Interviewer: The target is bacterial Peptidase M15, with the sequence: MIKSRHFKESEFKKCVPACSLQDMKQSTINRFDTARDIAGIPFVINSAYRSAQWDKSKGRSGTGAHTLGRAMDIRCNANANRFKVVDALLKAGFKRIGIAKTYIHADDSEVHSQGIIWLY

The starting minibinder is: MSVSDLTDDEVREFYLAIFGDGDPSEQVPLSVATKRKILREEFPDPNDPRYREYLAFVLAVFR

Modelled complex:
């Protein structure tokens, strides 16, 4: 059973697509829990696990870190919260961060490029 | 307000907020028309509480 200190099953069921905490890797959840501890503010999850099939059906590649259960898109549209979230994610050891106007993507995929921050 | 009523910029931000994209090496270029179609398929009912919650958050960026 995948366990988390901060992220409840109901939060994953509210994602798009709806998913389960059990779809995530335990090491990834541990890292997001650490980031949440450091940030000291709630992480509202827009998206987490996506099947490759679902991802492709929405015009996506089907090969991204969300399909590995290693990513979350965290709702964020305020500059101060963006700083807190990015700071916490980096301190927790995430090496892949995407920044949009409305969210921050983080993942700890081992099969994608490391040490990058990108803008959407 | 339905997906059909959104501006192109609102559609782009909404699509990103819901579906995201990969890093630049993994991104799939999609037209705004395609993004609008995909959003309509995911949220066909503008009274869907999930849709309305996301819509309020996304529109706040433009207001």
């Amino acid at each position: 059973m995948i366990k988390s200190r901060h992220f409840k099953e109901s939060e994953f069921k509210k994602c798009v697509p709806a998913c389960s905490l059990q779809d995530m890797k335990q090491s990834t959840i541990n890292r997001f829990d650490t980031a949440r501890d450091i940030a000291g503010i709630p992480f509202v999850i827009n998206s987490a696990y996506r099947s490759a099939q679902w991802d492709k059906s929405k015009g996506r590649s089907g090969t991204g870190a969300h399909t590995l259960g290693r990513a979350m898109d965290i709702r964020c549209n305020a500059n101060a919260n963006r700083f807190k979230v990015v700071d916490a994610l980096l301190k927790a050891g995430f090496k892949r961060i995407g920044i949009a106007k409305t969210y921050i993507h983080a993942d700890d995929s081992e099969v994608h490029s490391q040490g990058i921050i990108w803008l959407y | 307000m339905s997906v059909s009523d959104l501006t192109d910029d609102e559609v782009r931000e909404f699509y990103l907020a819901i579906f995201g994209d990969g890093d630049p090496s993994e991104q799939v270029p999609l037209s705004v028309a395609t993004k609008r179609k995909i959003l309509r398929e995911e949220f066909p009912d503008p009274n869907d509480p999930r849709y309305r919650e996301y819509l309020a958050f996304v529109l706040a960026v433009f207001r």

Designer: All structures and outcomes here are computed predictions, untested by experiment.

Interviewer: What happens with Y15->I, in the binder's first helix?

Designer: It is predicted to impair binding severely. The tyrosine hydrogen-bonds to the backbone of target K58, and with isoleucine the binder has no reliable placement. A short, branched side chain lacks both the reach and the hydroxyl for that bond, which may explain the loss.

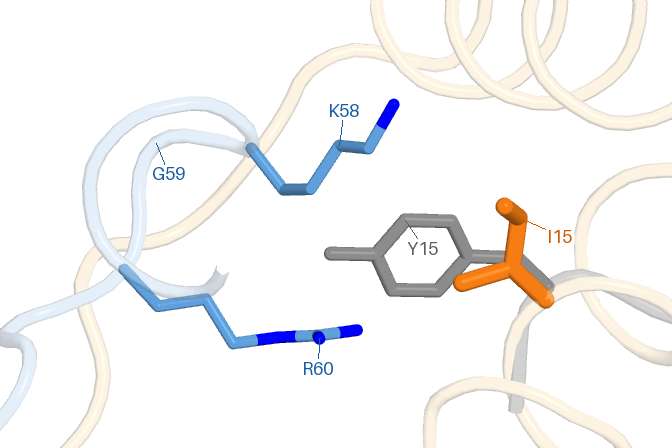
Binder Y15->I beside target K58, G59 and R60, with the old side chain gray, the new one orange and target residues blue. These views use one predicted model apiece and draw its polar contacts as dashes; the text goes by what most predictions agree on, which may be fewer bonds.

Interviewer: And G22->F, in the loop after that helix?

Designer: It ranks far worse than the starting design. The glycine only grazes target R60, W118 and Y120, and the phenylalanine variant cannot be placed with confidence. There may be no room for a ring, or the loop may need glycine's flexibility.

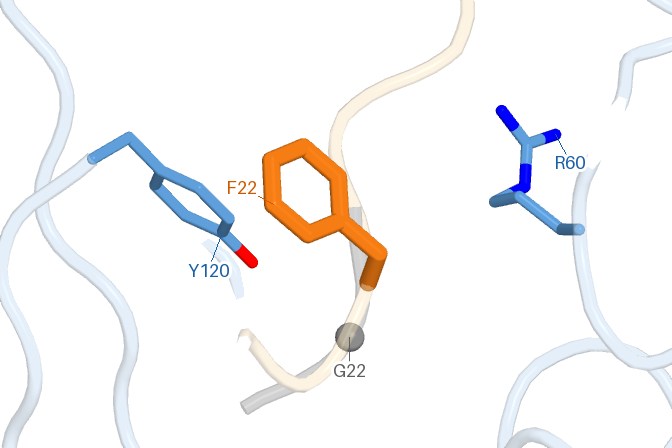
Binder G22->F near target R60 and Y120.

Interviewer: What about E42->L, in the second helix?

Designer: That is expected to reduce affinity. Leucine still rests against target V16 but cannot form the glutamate's salt bridge to target K58. Among other shifts, binder Y15 also loses its bond to that lysine's backbone, so the acid probably helps secure this patch.

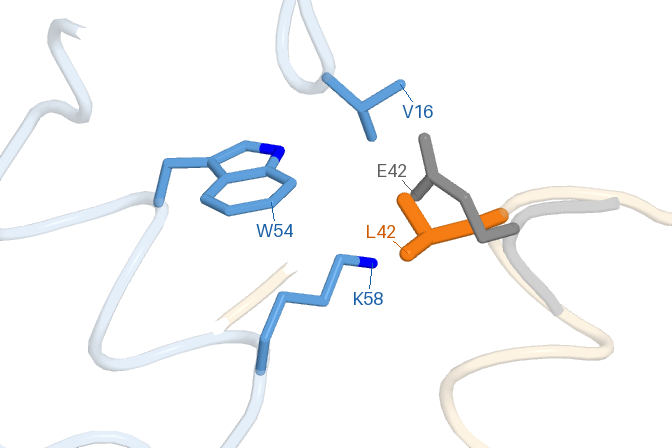
Binder E42->L with target V16, W54 and K58.

Interviewer: How does the loop mutation D23->S fare?

Designer: Predicted binding is about the same, so the starting design stays. Serine keeps contact with target W118 but gives up I116 and the salt bridge to R96. Binder E26 leaves target H112 and pairs with that arginine instead, which may compensate.

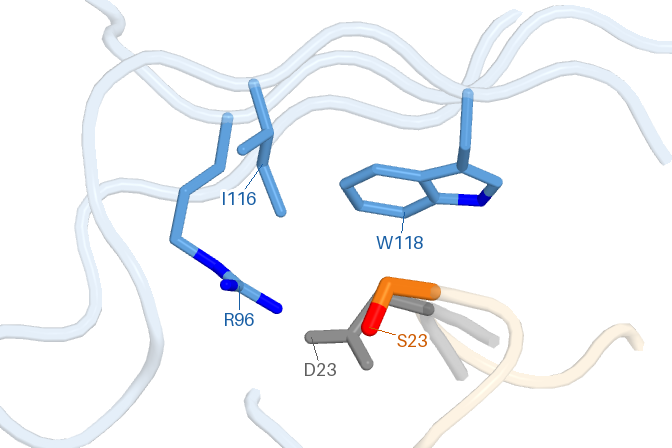
Binder D23->S with target R96, I116 and W118.

Interviewer: What comes of Y54->F/F57->E, in the third helix?

Designer: The pair is predicted to improve binding and becomes the running best. Binder F54 still lies against target V16 and N46, without the tyrosine's hydrogen bond. Binder E57 stays against target R75 and adds a hydrogen bond to N77. Elsewhere, binder F43 meets target V16 and binder E26 pairs with target R96, while binder E13 loses its salt bridge to target K101. An acid plausibly suits the polar surface around position 57, but neither mutation is tested alone.

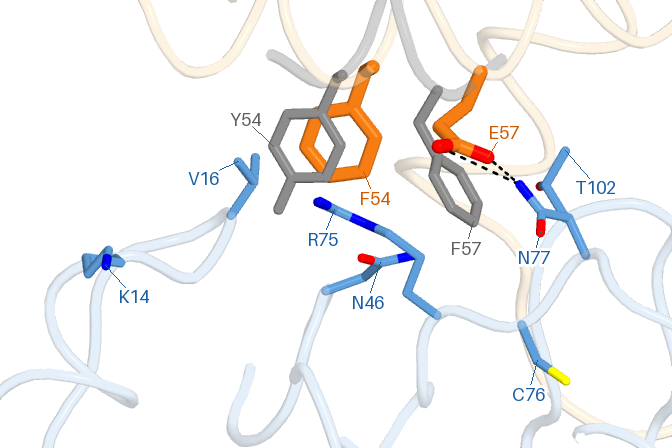
Binder Y54->F/F57->E with target residues including V16, N46, R75 and N77.

Interviewer: On that design, what does S4->D do near the N-terminus?

Designer: It ranks about level and is not kept. Neither side chain makes lasting contact with the target.

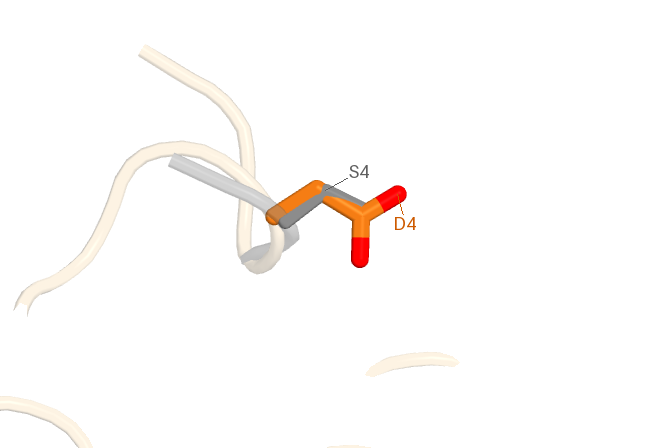
Binder S4->D, with no target residue close enough to draw.

Interviewer: And E13->D, in the first helix?

Designer: That variant is predicted to bind much more weakly. Glutamate leans on target K101, whereas the shorter aspartate forms a salt bridge with it, and binder Q27 gains contact with target Y120. These contacts do not explain the drop.

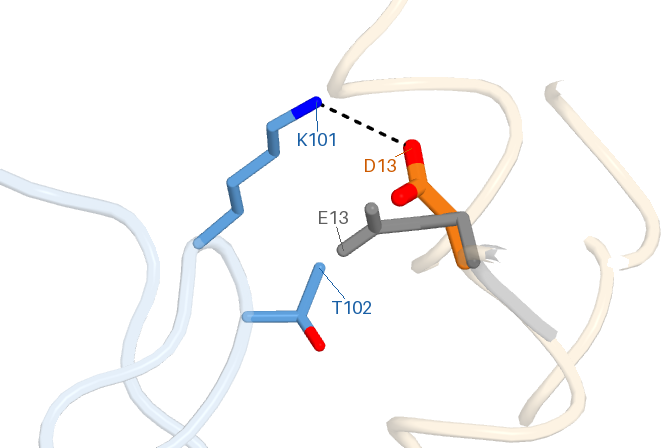
Binder E13->D beside target K101 and T102.

Interviewer: What about D21->M, in the loop?

Designer: It makes a far poorer predicted binder. Methionine still touches target R60, but the salt bridge to it and the backbone hydrogen bond to target Y120 disappear. Although the mutation removes a like charge near target D55, a long, greasy side chain may fit badly in this polar site.

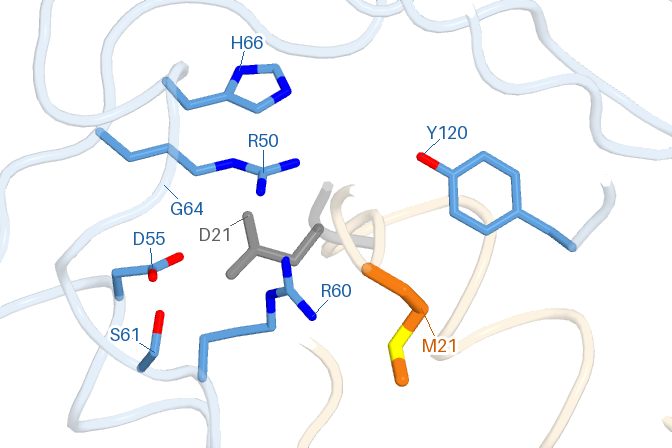
Binder D21->M among target residues including R50, D55, R60 and Y120.

Interviewer: How does E57->N/V61->D do, in the third helix?

Designer: It is expected to reduce affinity sharply. Asparagine preserves the contacts with target R75 and N77, though without a negative charge. Aspartate hardly reaches target K101, where valine sits snugly. Either the lost charge or the lost nonpolar contact could be responsible.

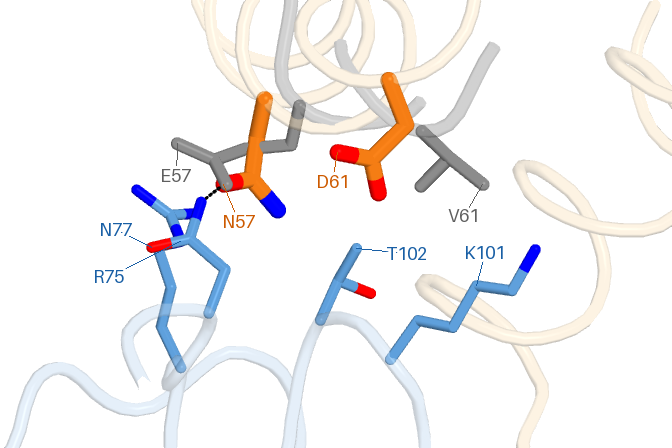
Binder E57->N/V61->D with target R75, N77, K101 and T102.

Interviewer: And G22->W/E53->Q, in the loop and third helix?

Designer: This trial ranks far worse than the running best. Beforehand, the binder's G22 backbone hydrogen-bonds to target W118, and binder E53 forms a salt bridge with target R75. Afterward, no dependable binding arrangement emerges. That echoes G22->F, though neutralizing the acid may contribute.

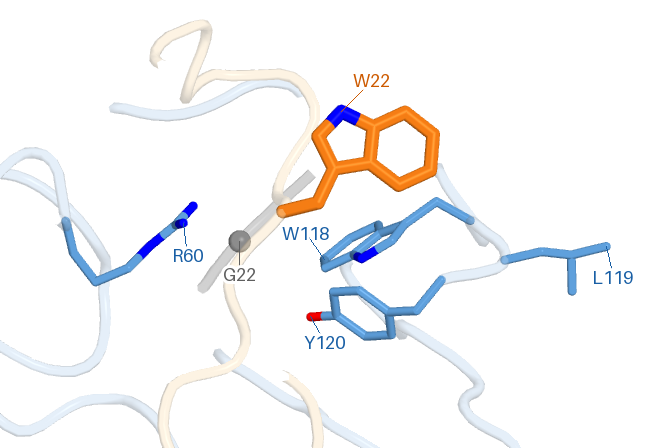
Binder G22->W, with the variant laid onto the earlier design's pose, near target R60, W118 and Y120.

Interviewer: What follows from E13->Q/Y15->S, both in the first helix?

Designer: Together they are predicted to impair binding greatly. Binder E13 ordinarily touches target K101, while binder Y15 bonds to the target's K58 backbone and lies against R60. The variant's position on the target is uncertain. Losing the tyrosine is a plausible cause, given Y15->I, but position 13 is sensitive too.

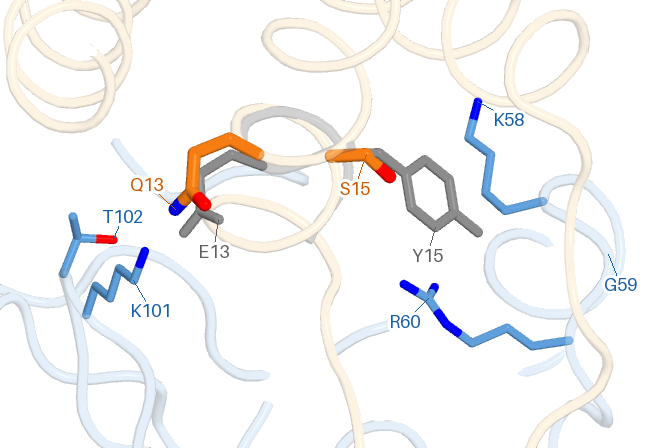
Binder E13->Q/Y15->S with target residues including K58, R60 and K101.

Interviewer: How about Q27->F/V28->P, farther along the loop?

Designer: The result is a poorer predicted binder. Phenylalanine settles against target R60, which glutamine only brushes, but proline gives up valine's contacts with target R60 and S61. Binder D21 and D23 also lose their salt bridges. The pair may reshape the loop, and their effects cannot be separated.

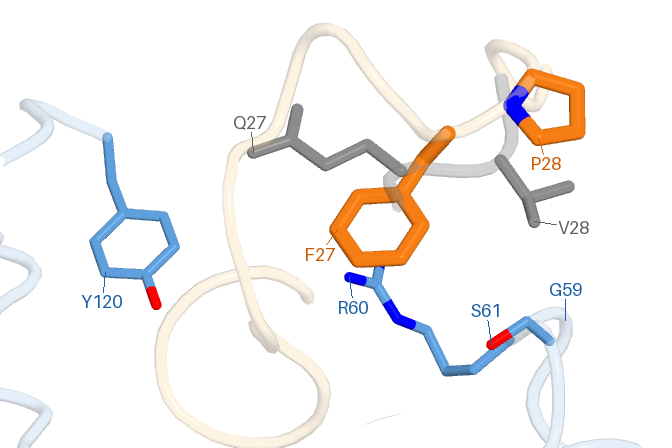
Binder Q27->F/V28->P with target G59, R60, S61 and Y120.

Interviewer: What does F14->L do, in the first helix?

Designer: It is expected to enhance affinity and joins the running best. Neither residue touches the target consistently, and binder E26 loses its salt bridge to target R96, so the contacts do not account for the gain. Leucine might alter the binder's internal packing.

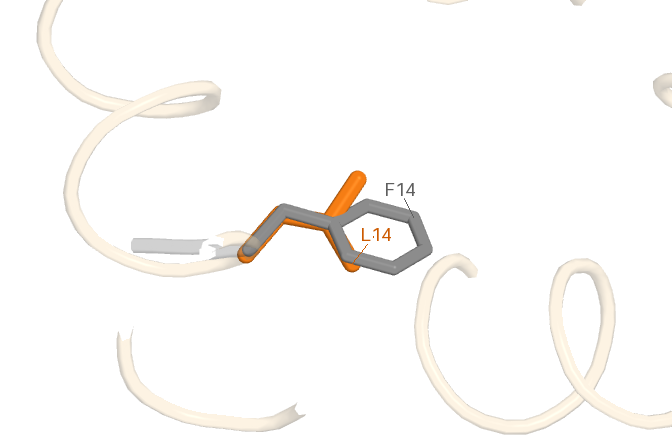
Binder F14->L, with no target residue near enough to show.

Interviewer: And L16->V/D23->E, in the first helix and loop?

Designer: That combination ranks worse. Valine keeps leucine's contact with target Y120 but trades packing against target Y103 for a backbone hydrogen bond. Glutamate stays on target I116 and W118, while the salt bridge to target R96 passes to binder E26. Since D23->S tolerates the same handover, the smaller valine or the longer acid may be at fault.

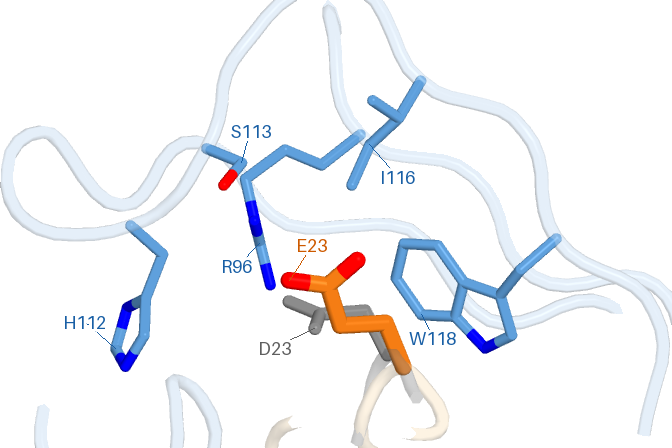
Binder D23->E with target residues including R96, I116 and W118.

Interviewer: What happens with I38->S, in the second helix?

Designer: Expected affinity is essentially unchanged, and isoleucine stays. Serine loses the contact with target K58, and binder Y15 lets go of target K58 and R60. New contacts, including binder F19 with target V16 and binder V28 with target G59, may offset that.

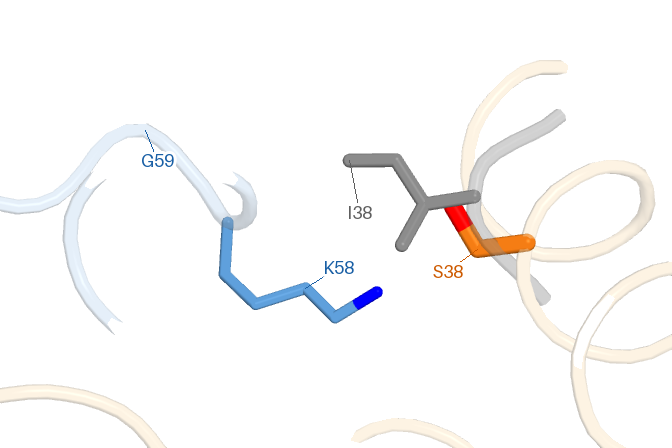
Binder I38->S beside target K58 and G59.

Interviewer: What about D21->G, in the loop?

Designer: This variant is predicted to bind more tightly and becomes the running best. Aspartate's salt bridge to target R60 and its contacts with Y120 give way to hydrogen bonds from the glycine backbone to target R50, R60 and Y103. Binder G22 gains backbone bonds to target H105 and Y120, and binder D23 to target R60, though some first-helix contacts are lost. Removing the side chain probably lets the main chain settle closer. Methionine removes the charge too, but adds bulk, which could explain their opposite outcomes.

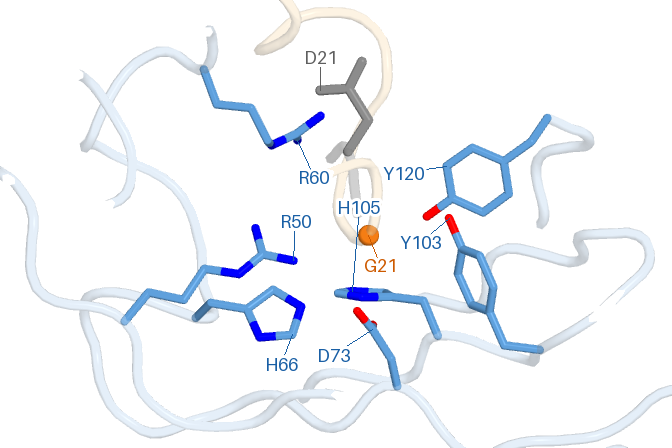
Binder D21->G among target residues including R50, R60, Y103, H105 and Y120.

Interviewer: And E26->G, in the same loop?

Designer: It is predicted to bind more weakly. In the running best, this glutamate forms a salt bridge with target R60 and lies against target S61, with a hydrogen bond between their backbones. Glycine holds none of these, and neighboring backbone bonds rearrange. The side chain seems to help anchor the loop.

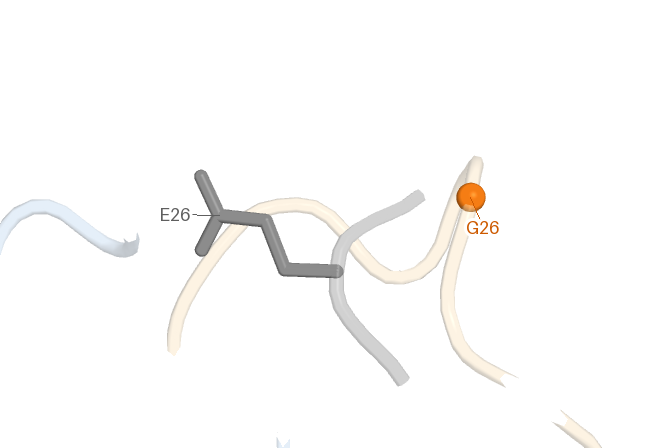
Binder E26->G, with the old binder laid onto the new pose and no target residue close enough to draw.

Interviewer: How does L16->F/F19->L fare, in the first helix?

Designer: It ranks far worse. Both positions keep their target partners, Y103 and Y120 for position 16, and W54 and K58 for position 19. However, binder G21 loses its backbone bonds to target R50 and Y103. Changed side-chain shapes may displace the adjoining loop, though neither mutation can be singled out.

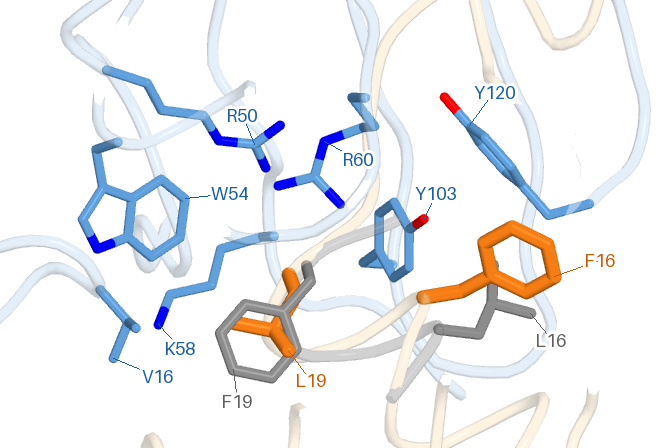
Binder L16->F/F19->L with target residues including W54, K58, Y103 and Y120.

Interviewer: What comes of A17->L/G22->W, in the first helix and loop?

Designer: It is expected to reduce affinity greatly. Leucine rests on target T102, which alanine only skims. Tryptophan contacts target G59 and R60, replacing glycine's backbone bonds to target H105, W118 and Y120, and binder L16 and G21 lose backbone bonds too. A ring at position 22 probably dislodges the loop, although leucine may share the blame.

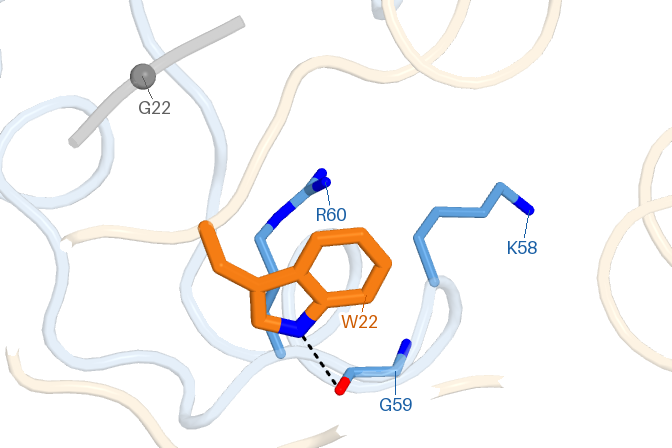
Binder G22->W, with the old binder laid onto the new pose, near target K58, G59 and R60.

Interviewer: Which design is best overall?

Designer: The one carrying F14->L/D21->G/Y54->F/F57->E, which ranks far better than the start and has a confidently predicted interface. Its sequence is: MSVSDLTDDEVRELYLAIFGGGDPSEQVPLSVATKRKILREEFPDPNDPRYREFLAEVLAVFR

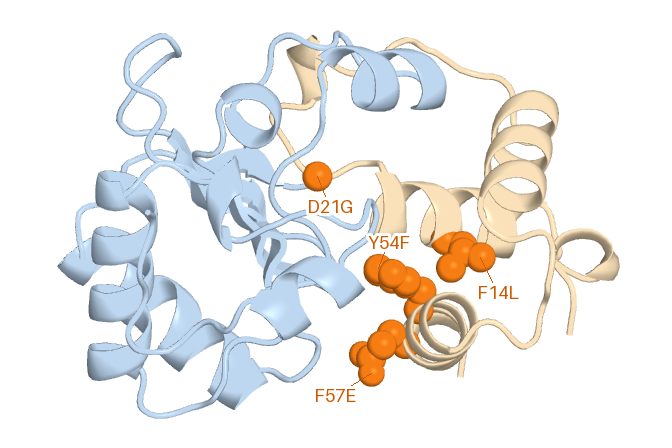
The whole final complex, with the target pale blue, the binder pale orange and side chains that differ from the start as orange spheres.

Interviewer: What does this target want from a binder?

Designer: The predictions favor a glycine stretch at binder positions 20 to 22, whose backbone hydrogen-bonds to target R50, R60, Y103, H105, W118 and Y120. Farther along, they favor keeping side chains, with binder E26 offering an acid to target R60, and binder Q27 and V28 lying along target G59 and R60.

In the helices, they favor binder Y15 for its bond to the target's K58 backbone, L16 against target Y120, and aromatic F19 against target W54 and K58. The binder's nonpolar I18, F43 and F54 gather around target V16. Acids face basic residues, binder E42 at target K58 and binder E53 and E57 at target R75, while binder V61 gives target K101 a nonpolar contact. Several of these preferences rest only on paired mutations or modelled contacts. Away from the interface, leucine is preferred to phenylalanine at binder position 14.

The predictions disfavor large rings at binder position 22, methionine at 21, replacing Y15, shortening E13, and removing the acids at 26 or 42. Positions 4, 23 and 38 tolerate the single mutations tried, without predicted gain.